# Reading a minibinder interface on a Bacteroidales N-acetyltransferase

A histidine sits in a loop of the target, an N-acetyltransferase from Bacteroidales, at the edge of a patch of hydrophobic strand residues. A 66-residue minibinder lays two helices across this patch and the nearby loops. All structures and binding outcomes here are computed rather than measured, so read each as a prediction.

Target sequence: MYNLKFPNYVAPEAVIGAETIIEEGTIILKGAIIGSQCKIHRHIFVDEGVKIGDKVKIQDSVMIPRGVTIEDGVFIGPSVAFTNDKYPRAINKDGTLKSGGDWQVSETILKYGSSIGANATIVCGVTIGEWAMVAAGSVVTKDVPANALVMGNPAKVIRYFE

Starting binder: SKFVFFIESDEDYERKFQALKAQLFGLWQKFIAGQLTEDDMAAFNEVTEMMDAIYQNYEEQKAAQQ

The predicted pose of the binder on its target:
Amino acid sequence: MYNLKFPNYVAPEAVIGAETIIEEGTIILKGAIIGSQCKIHRHIFVDEGVKIGDKVKIQDSVMIPRGVTIEDGVFIGPSVAFTNDKYPRAINKDGTLKSGGDWQVSETILKYGSSIGANATIVCGVTIGEWAMVAAGSVVTKDVPANALVMGNPAKVIRYFE
Amino acid sequence: SKFVFFIESDEDYERKFQALKAQLFGLWQKFIAGQLTEDDMAAFNEVTEMMDAIYQNYEEQKAAQQ
């Protein structure tokens, strides 16, 4: 299988900080900025212009679309799903295909030290507060307060960390 | 093979880039699903080469207009 490995791609405009490790099969598009001392696992897709801070860990098989901001010290578990279009449609009301780029990107912010568990879904337009934790498999549809543990579908605050 | 593009505008660049990005994302999905073929590897190389080319041509054309 060695001749069929999917190589990394790092766009010439992308910026990668010192001591950041990028594992195989990872794609980083134009304008993306990744800070220092990160570990970007295998099969990560970092969309154009995405900003990732320092000391971030992203586990396998995550697509990070534009509109997602990841602050320092964030942990993202494997197979986490992000959206960036709040009300996606394939066609306009007149039946024509919706035109190119999505001009109504809804922003998502993962604040300092927050953690996202494996297979969680983060519906766009939310802020995950500092040191918050999203349990594995949860579906987040609203802002998560700092220090909160949320879980479920829809995710709800279970408790706060001390 | 080497690719050369004429970029008509900022909007033209973005349109070309988004088309290539869609192709690259599709190849990435095939890769993580374990379905990548040798033809797909050739497509990957062409797509990424074209992405670099449109970026380079766009930047050169912008610089020439200053």

Each trial makes substitutions in the working design, the best binder so far, and is compared with it.

## The acidic patch and the tyrosine loop

Trial 1. Binder Lys21, in helix 1, rests on target Leu29 and forms salt bridges with Asp47 and Glu48, close to the like-charged Arg66. How does p.Lys21Ile compare with the working design?

Prediction: It underperforms by a wide margin and is dropped. No reliable bound pose emerges. Isoleucine cannot pair with the two carboxylates, which probably need a polar partner.

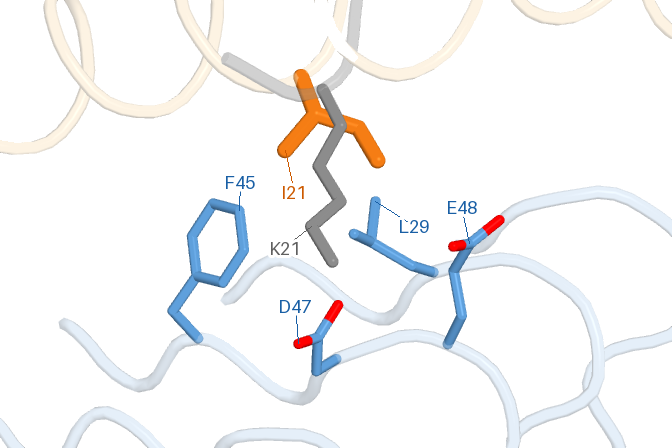
p.Lys21Ile beside target Leu29, Phe45, Asp47 and Glu48, with the old side chain gray, the new one orange and target residues blue. Here and below, any dashes link polar atoms that lie close in one sampled model; the text follows the consensus of the predictions, so the two can differ.

Trial 2. Binder Thr48, in helix 2, lies against target Tyr9. How does p.Thr48Pro fare against the target?

Prediction: It fares worse, so threonine stays. The binder's placement becomes uncertain. Proline lacks a backbone amide hydrogen and likely distorts the helix facing target Tyr9.

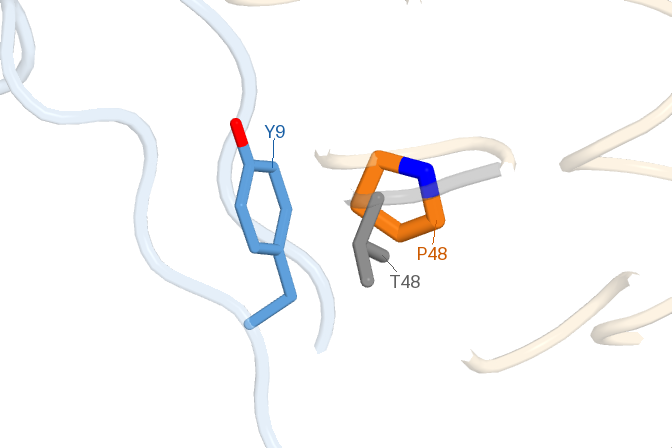
p.Thr48Pro beside target Tyr9.

## The histidine rim and the hydrophobic center

Trial 3. Binder Phe31, in helix 1, touches target Gly25 and His43. Does p.Phe31Glu tighten or loosen the modelled complex?

Prediction: It tightens the complex and is carried forward. Glu31 contacts target Pro7 and His43 and hydrogen-bonds to the histidine. This loop-lined rim seems to suit a hydrogen-bond acceptor better than a nonpolar ring.

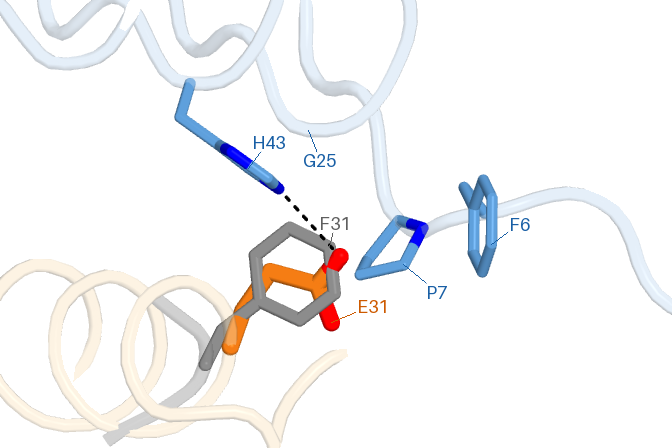
p.Phe31Glu among target Phe6, Pro7, Gly25 and His43.

Trial 4. Binder Met51, in helix 2, meets target Tyr9 and Leu29. With p.Met51Leu, does binding drop, climb or hold?

Prediction: It holds about steady, and methionine stays. Leu51 keeps only the target Tyr9 contact, while binder Lys21 no longer sits near target Arg66. Leucine probably supplies similar hydrophobic bulk.

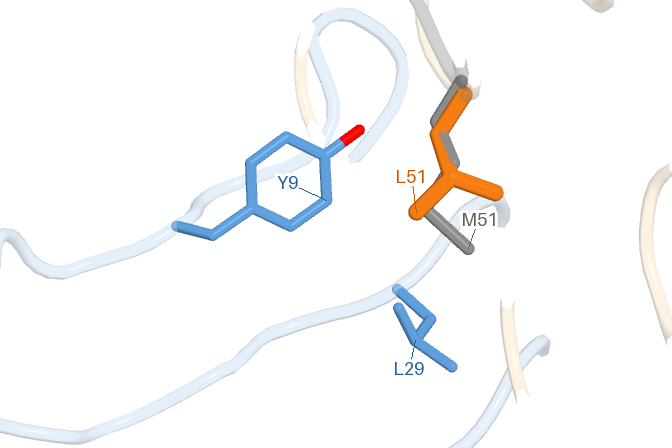
p.Met51Leu beside target Tyr9 and Leu29.

Trial 5. Binder Trp28, in helix 1, covers target Ile27, His43, Ile44, Phe45, Val62 and Met63 and hydrogen-bonds to the Gly25 backbone. What does p.Trp28Arg do to the bound state?

Prediction: The bound state is greatly destabilised, so tryptophan stays. Arg28 hydrogen-bonds to the backbones of target Gly25 and His43 but packs against His43 alone. New contacts elsewhere, with target Leu4 and Phe6, apparently cannot replace the indole's broad hydrophobic coverage.

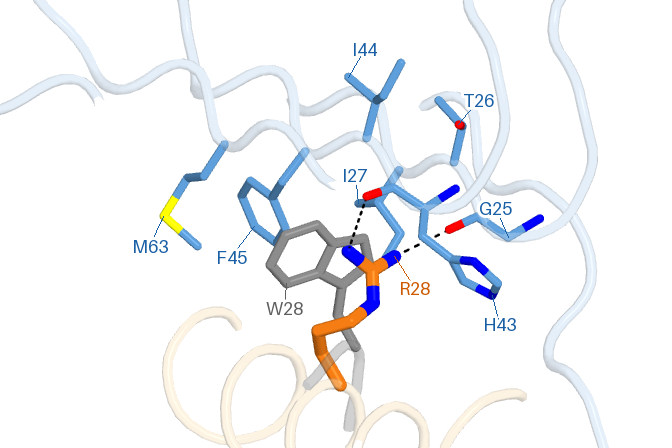
p.Trp28Arg among target Gly25, Ile27, His43, Ile44, Phe45 and Met63.

## The polar edges

Trial 6. Binder Tyr55, in helix 2, leans on target Pro12 and Glu13. Which direction does binding move with p.Tyr55Gln?

Prediction: It stays roughly flat, and tyrosine remains. Gln55 loses target Pro12 but touches and hydrogen-bonds to Glu13, plausibly an even trade of packing for polar contact.

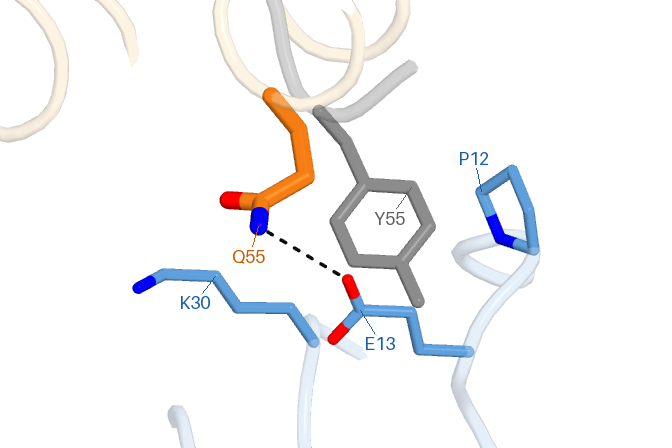
p.Tyr55Gln near target Pro12, Glu13 and Lys30.

Trial 7. Binder Lys21 still touches target Leu29 and pairs with Asp47 and Glu48, near Arg66. How does p.Lys21Arg compare with the working design?

Prediction: It probably matches it and is not adopted. Arg21 keeps target Leu29 and the Asp47 salt bridge, adds Phe45, and loses both the Glu48 bridge and the proximity to Arg66. These changes may cancel out.

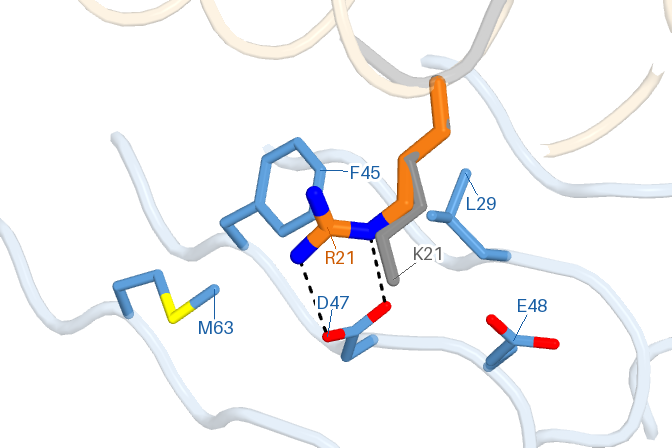
p.Lys21Arg among target Leu29, Phe45, Asp47, Glu48 and Met63.

Trial 8. Binder Ile32, in helix 1, touches target His43. How does p.Ile32Lys fare against the target?

Prediction: It fares far better and joins the working design. Lys32 still touches target His43, but its neighbors shift. Binder Trp28 trades its hydrogen bond to target Gly25 for a backbone hydrogen bond with His43. Binder Glu31 moves its hydrogen bond from target His43 to the target Phe6 backbone, and binder Leu36 reaches target Leu4. The gain may come from this reseating, since lysine's own contact does not explain it.

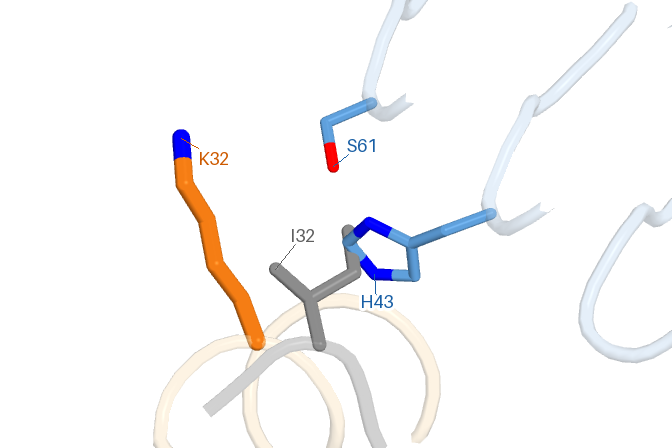
p.Ile32Lys beside target His43 and Ser61.

## The aromatic contacts and their neighbors

Trial 9. Binder Phe17, in helix 1, lies across target Leu29, Lys30 and Glu48. Does p.Phe17Asn tighten or loosen the modelled complex?

Prediction: It loosens the complex and is set aside. Asn17 hydrogen-bonds to target Glu48, but the ring's packing disappears. Binder Gln18 and Lys21 lose their bonds to that glutamate, and binder Glu14 loses its salt bridge with target Lys30, although binder Tyr55 gains contacts. The ring likely supports the polar network around it.

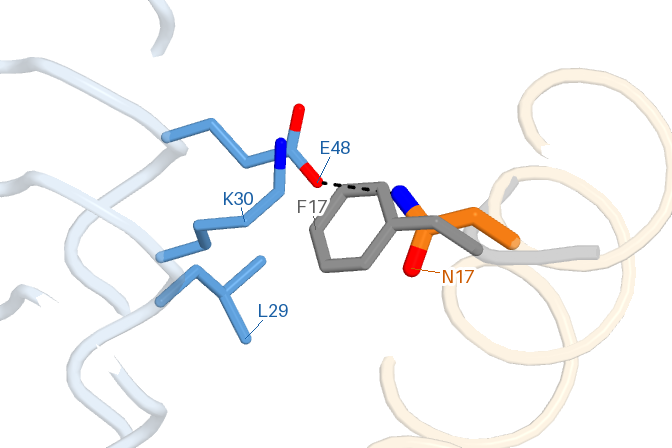
p.Phe17Asn beside target Leu29, Lys30 and Glu48.

Trial 10. Binder Tyr13, in helix 1, contacts target Lys30, while binder Phe44, in helix 2, rests on target Phe6 and Pro7. With p.Tyr13Gln/p.Phe44Met, does binding drop, climb or hold?

Prediction: It drops sharply, and neither substitution is kept. The variant has no dependable pose. Losing aromatic packing is a plausible cause, but the two effects cannot be separated.

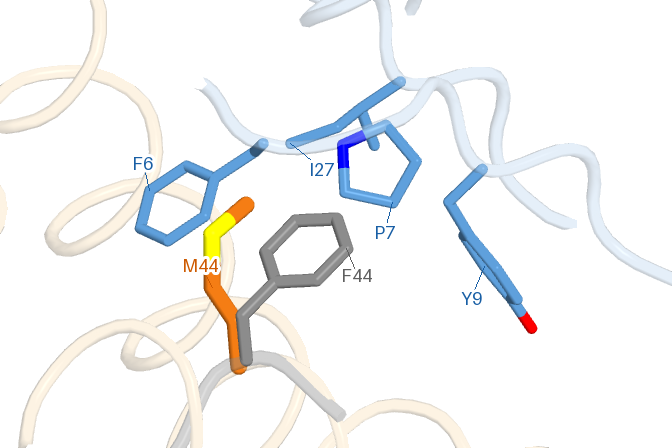
p.Phe44Met, overlaid on the earlier design's pose, near target Phe6, Pro7, Tyr9 and Ile27.

Trial 11. Binder Met51 touches only target Tyr9 now that the working design carries Lys32. What does p.Met51Leu do to the bound state in this setting?

Prediction: The bound state is essentially unaltered, and methionine again stays. Leu51 preserves the target Tyr9 contact, suggesting that either side chain fills this space adequately.

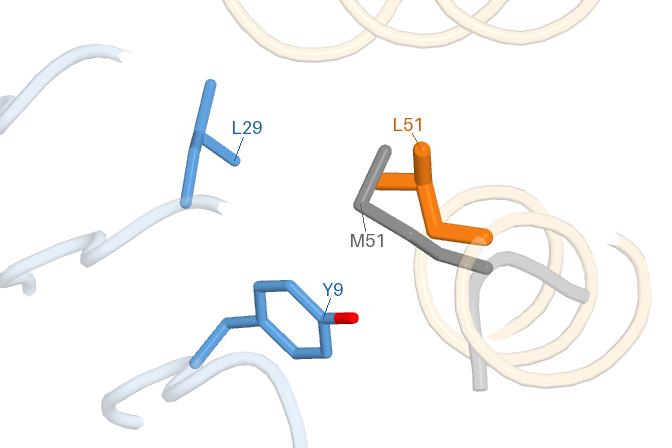
p.Met51Leu with target Tyr9 and Leu29.

Trial 12. Binder Asp40, in helix 2, sits against target Phe6. Which direction does binding move with p.Asp40Glu?

Prediction: Steeply downward, so aspartate stays. Glu40 makes no lasting target contact. Binder Leu27 and Glu31 lose interactions with target Phe6, and binder Leu36 leaves target Leu4, while contacts with target Gly25, Tyr9 and Leu29 appear. With charge unchanged, the extra methylene may upset the fit against the target's N-terminal loop.

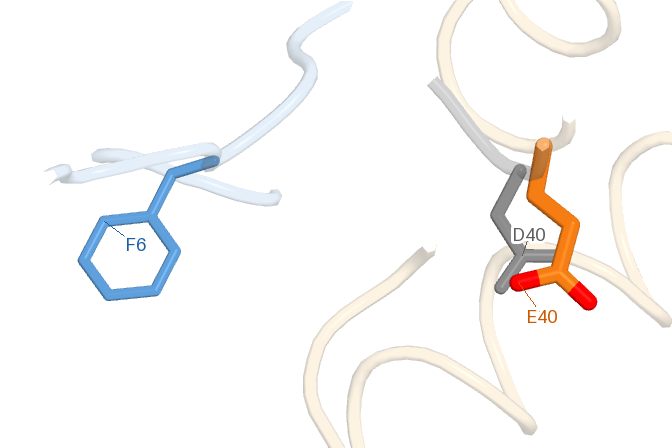
p.Asp40Glu beside target Phe6.

## The binder's loops and helix faces

Trial 13. The binder's own Phe6 lies in a loop without persistent target contact. Binder Lys21 touches target Leu29 and bridges Asp47 and Glu48, near Arg66. How does p.Phe6His/p.Lys21Asn compare with the working design?

Prediction: It probably outperforms it, and both substitutions are carried forward. Binder His6 also lacks a stable contact. Asn21 touches target Leu29 and Glu48, hydrogen-bonds to the latter, and puts no positive charge near Arg66. Elsewhere, helix 1 gains contacts with target Tyr9, Pro12 and Glu13, while some other contacts lapse. A neutral amide may satisfy the acidic patch without repulsion, though neither substitution can take sole credit.

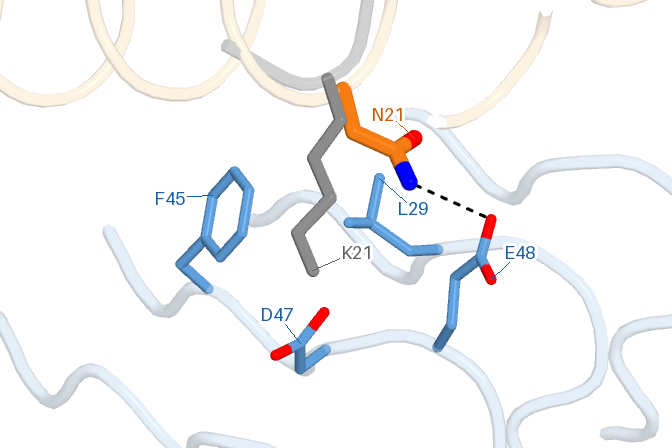
p.Lys21Asn among target Leu29, Phe45, Asp47 and Glu48.

Trial 14. Binder Leu36, in the loop between the helices, touches target Leu4 and Phe6. Binder Asp52, in helix 2, hydrogen-bonds to target Tyr9. How does p.Leu36Tyr/p.Asp52Trp fare?

Prediction: It fares far worse and is discarded. The binder cannot be placed with confidence. Crowding by either larger ring, or loss of the aspartate's hydrogen bond, could be responsible.

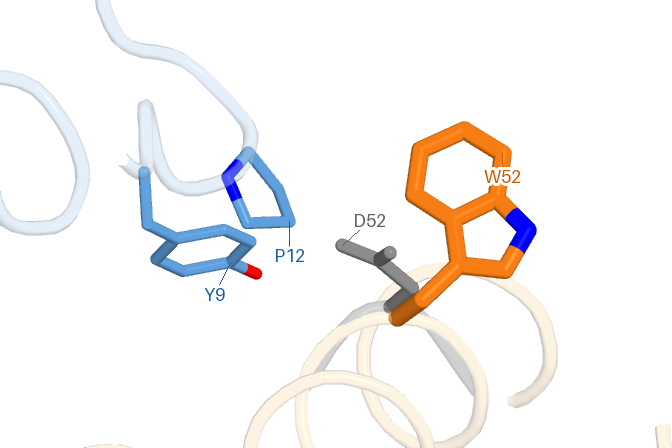
p.Asp52Trp, overlaid on the earlier design's pose, near target Tyr9 and Pro12.

## The target's N-terminal stretch

Trial 15. Binder Met51 still rests on target Tyr9. Does p.Met51Ile tighten or loosen the modelled complex?

Prediction: It loosens the complex greatly and is not kept. Ile51 retains target Tyr9, but binder Tyr13 loses its hydrogen bond to target Glu13 and its packing against Lys30, and binder Phe17 leaves target Pro12. Since leucine is tolerated in earlier designs, shape is the likely issue: isoleucine branches next to the backbone and may shift how the helices sit.

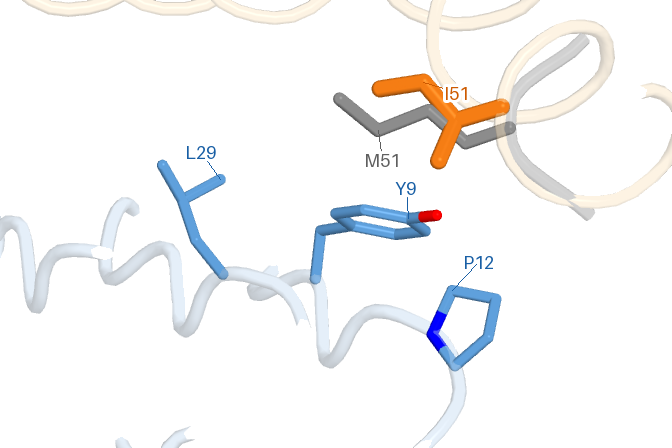
p.Met51Ile beside target Tyr9, Pro12 and Leu29.

Trial 16. Binder Glu38, early in helix 2, only grazes target Leu4. With p.Glu38Lys, does binding drop, climb or hold?

Prediction: It holds about level, and glutamate stays. Lys38 makes the same marginal contact, so charge probably matters little at this peripheral position.

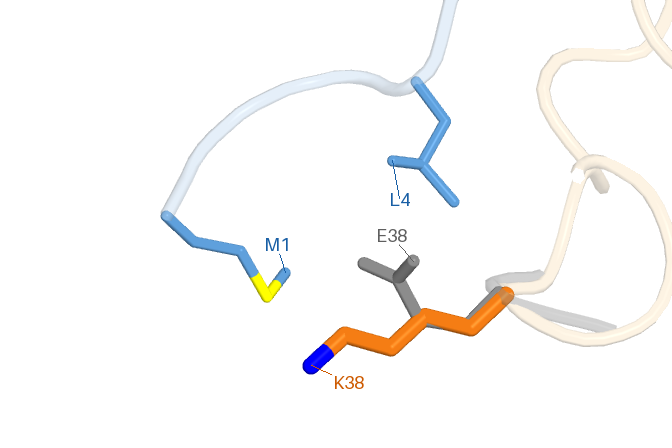
p.Glu38Lys near target Met1 and Leu4.

Trial 17. Binder Glu31 contacts target Lys5, Phe6 and His43 and hydrogen-bonds to the target Phe6 backbone. What does p.Glu31Phe do to the bound state?

Prediction: The bound state is strongly destabilised, so glutamate stays. No trustworthy pose remains. Phenylalanine's ring cannot make that hydrogen bond, which supports the inference from trial 3 that this rim prefers a polar partner.

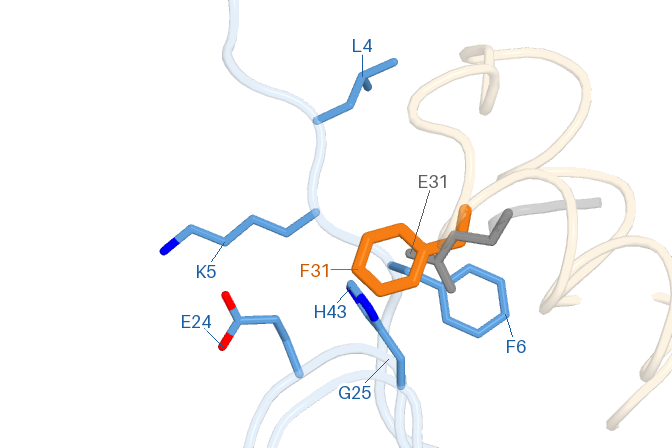
p.Glu31Phe among target Leu4, Lys5, Phe6, Glu24, Gly25 and His43.

## The whole interface

The best design comes from trial 13 and carries p.Phe6His/p.Lys21Asn/p.Phe31Glu/p.Ile32Lys. It is predicted to bind far better than the starting binder, and its interface is modelled with confidence.

Final binder: SKFVFHIESDEDYERKFQALNAQLFGLWQKEKAGQLTEDDMAAFNEVTEMMDAIYQNYEEQKAAQQ

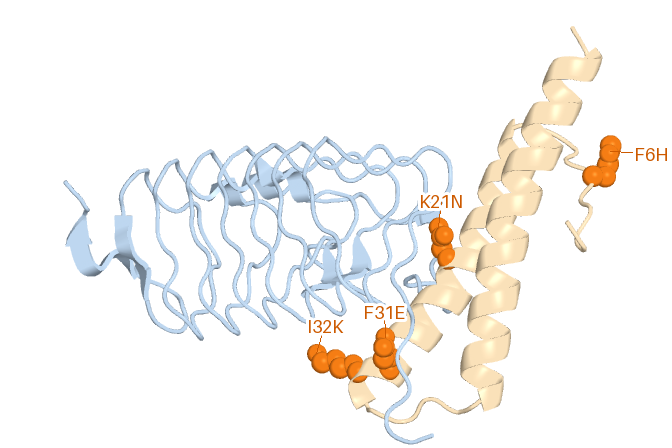
The final complex, with the target pale blue, the binder pale orange and side chains that differ from the start as orange spheres.

The predictions favor a hydrophobic center with polar edges. Binder Trp28 covers the patch around target Ile27, Ile44, Phe45 and Met63, alongside binder Leu24 and Phe25, which are untested. A ring at binder position 17 suits the surface by target Lys30. Around target His43, the preferred binder residues are a hydrogen-bonding glutamate at 31 and lysine at 32. Facing target Glu48, position 21 favors a polar side chain: lysine and arginine perform alike, and asparagine does better when paired with binder His6.

On helix 2, the predictions favor methionine or leucine at 51 against target Tyr9, and the short aspartate at 40. Position 38 tolerates either charge, and 55 accepts tyrosine or glutamine.

They argue against isoleucine at binder position 21 or 51, asparagine at 17, arginine at 28, phenylalanine at 31, glutamate at 40 and proline at 48. Binder Tyr13, Phe44, Leu36 and Asp52 also appear worth keeping, although that evidence comes only from paired substitutions.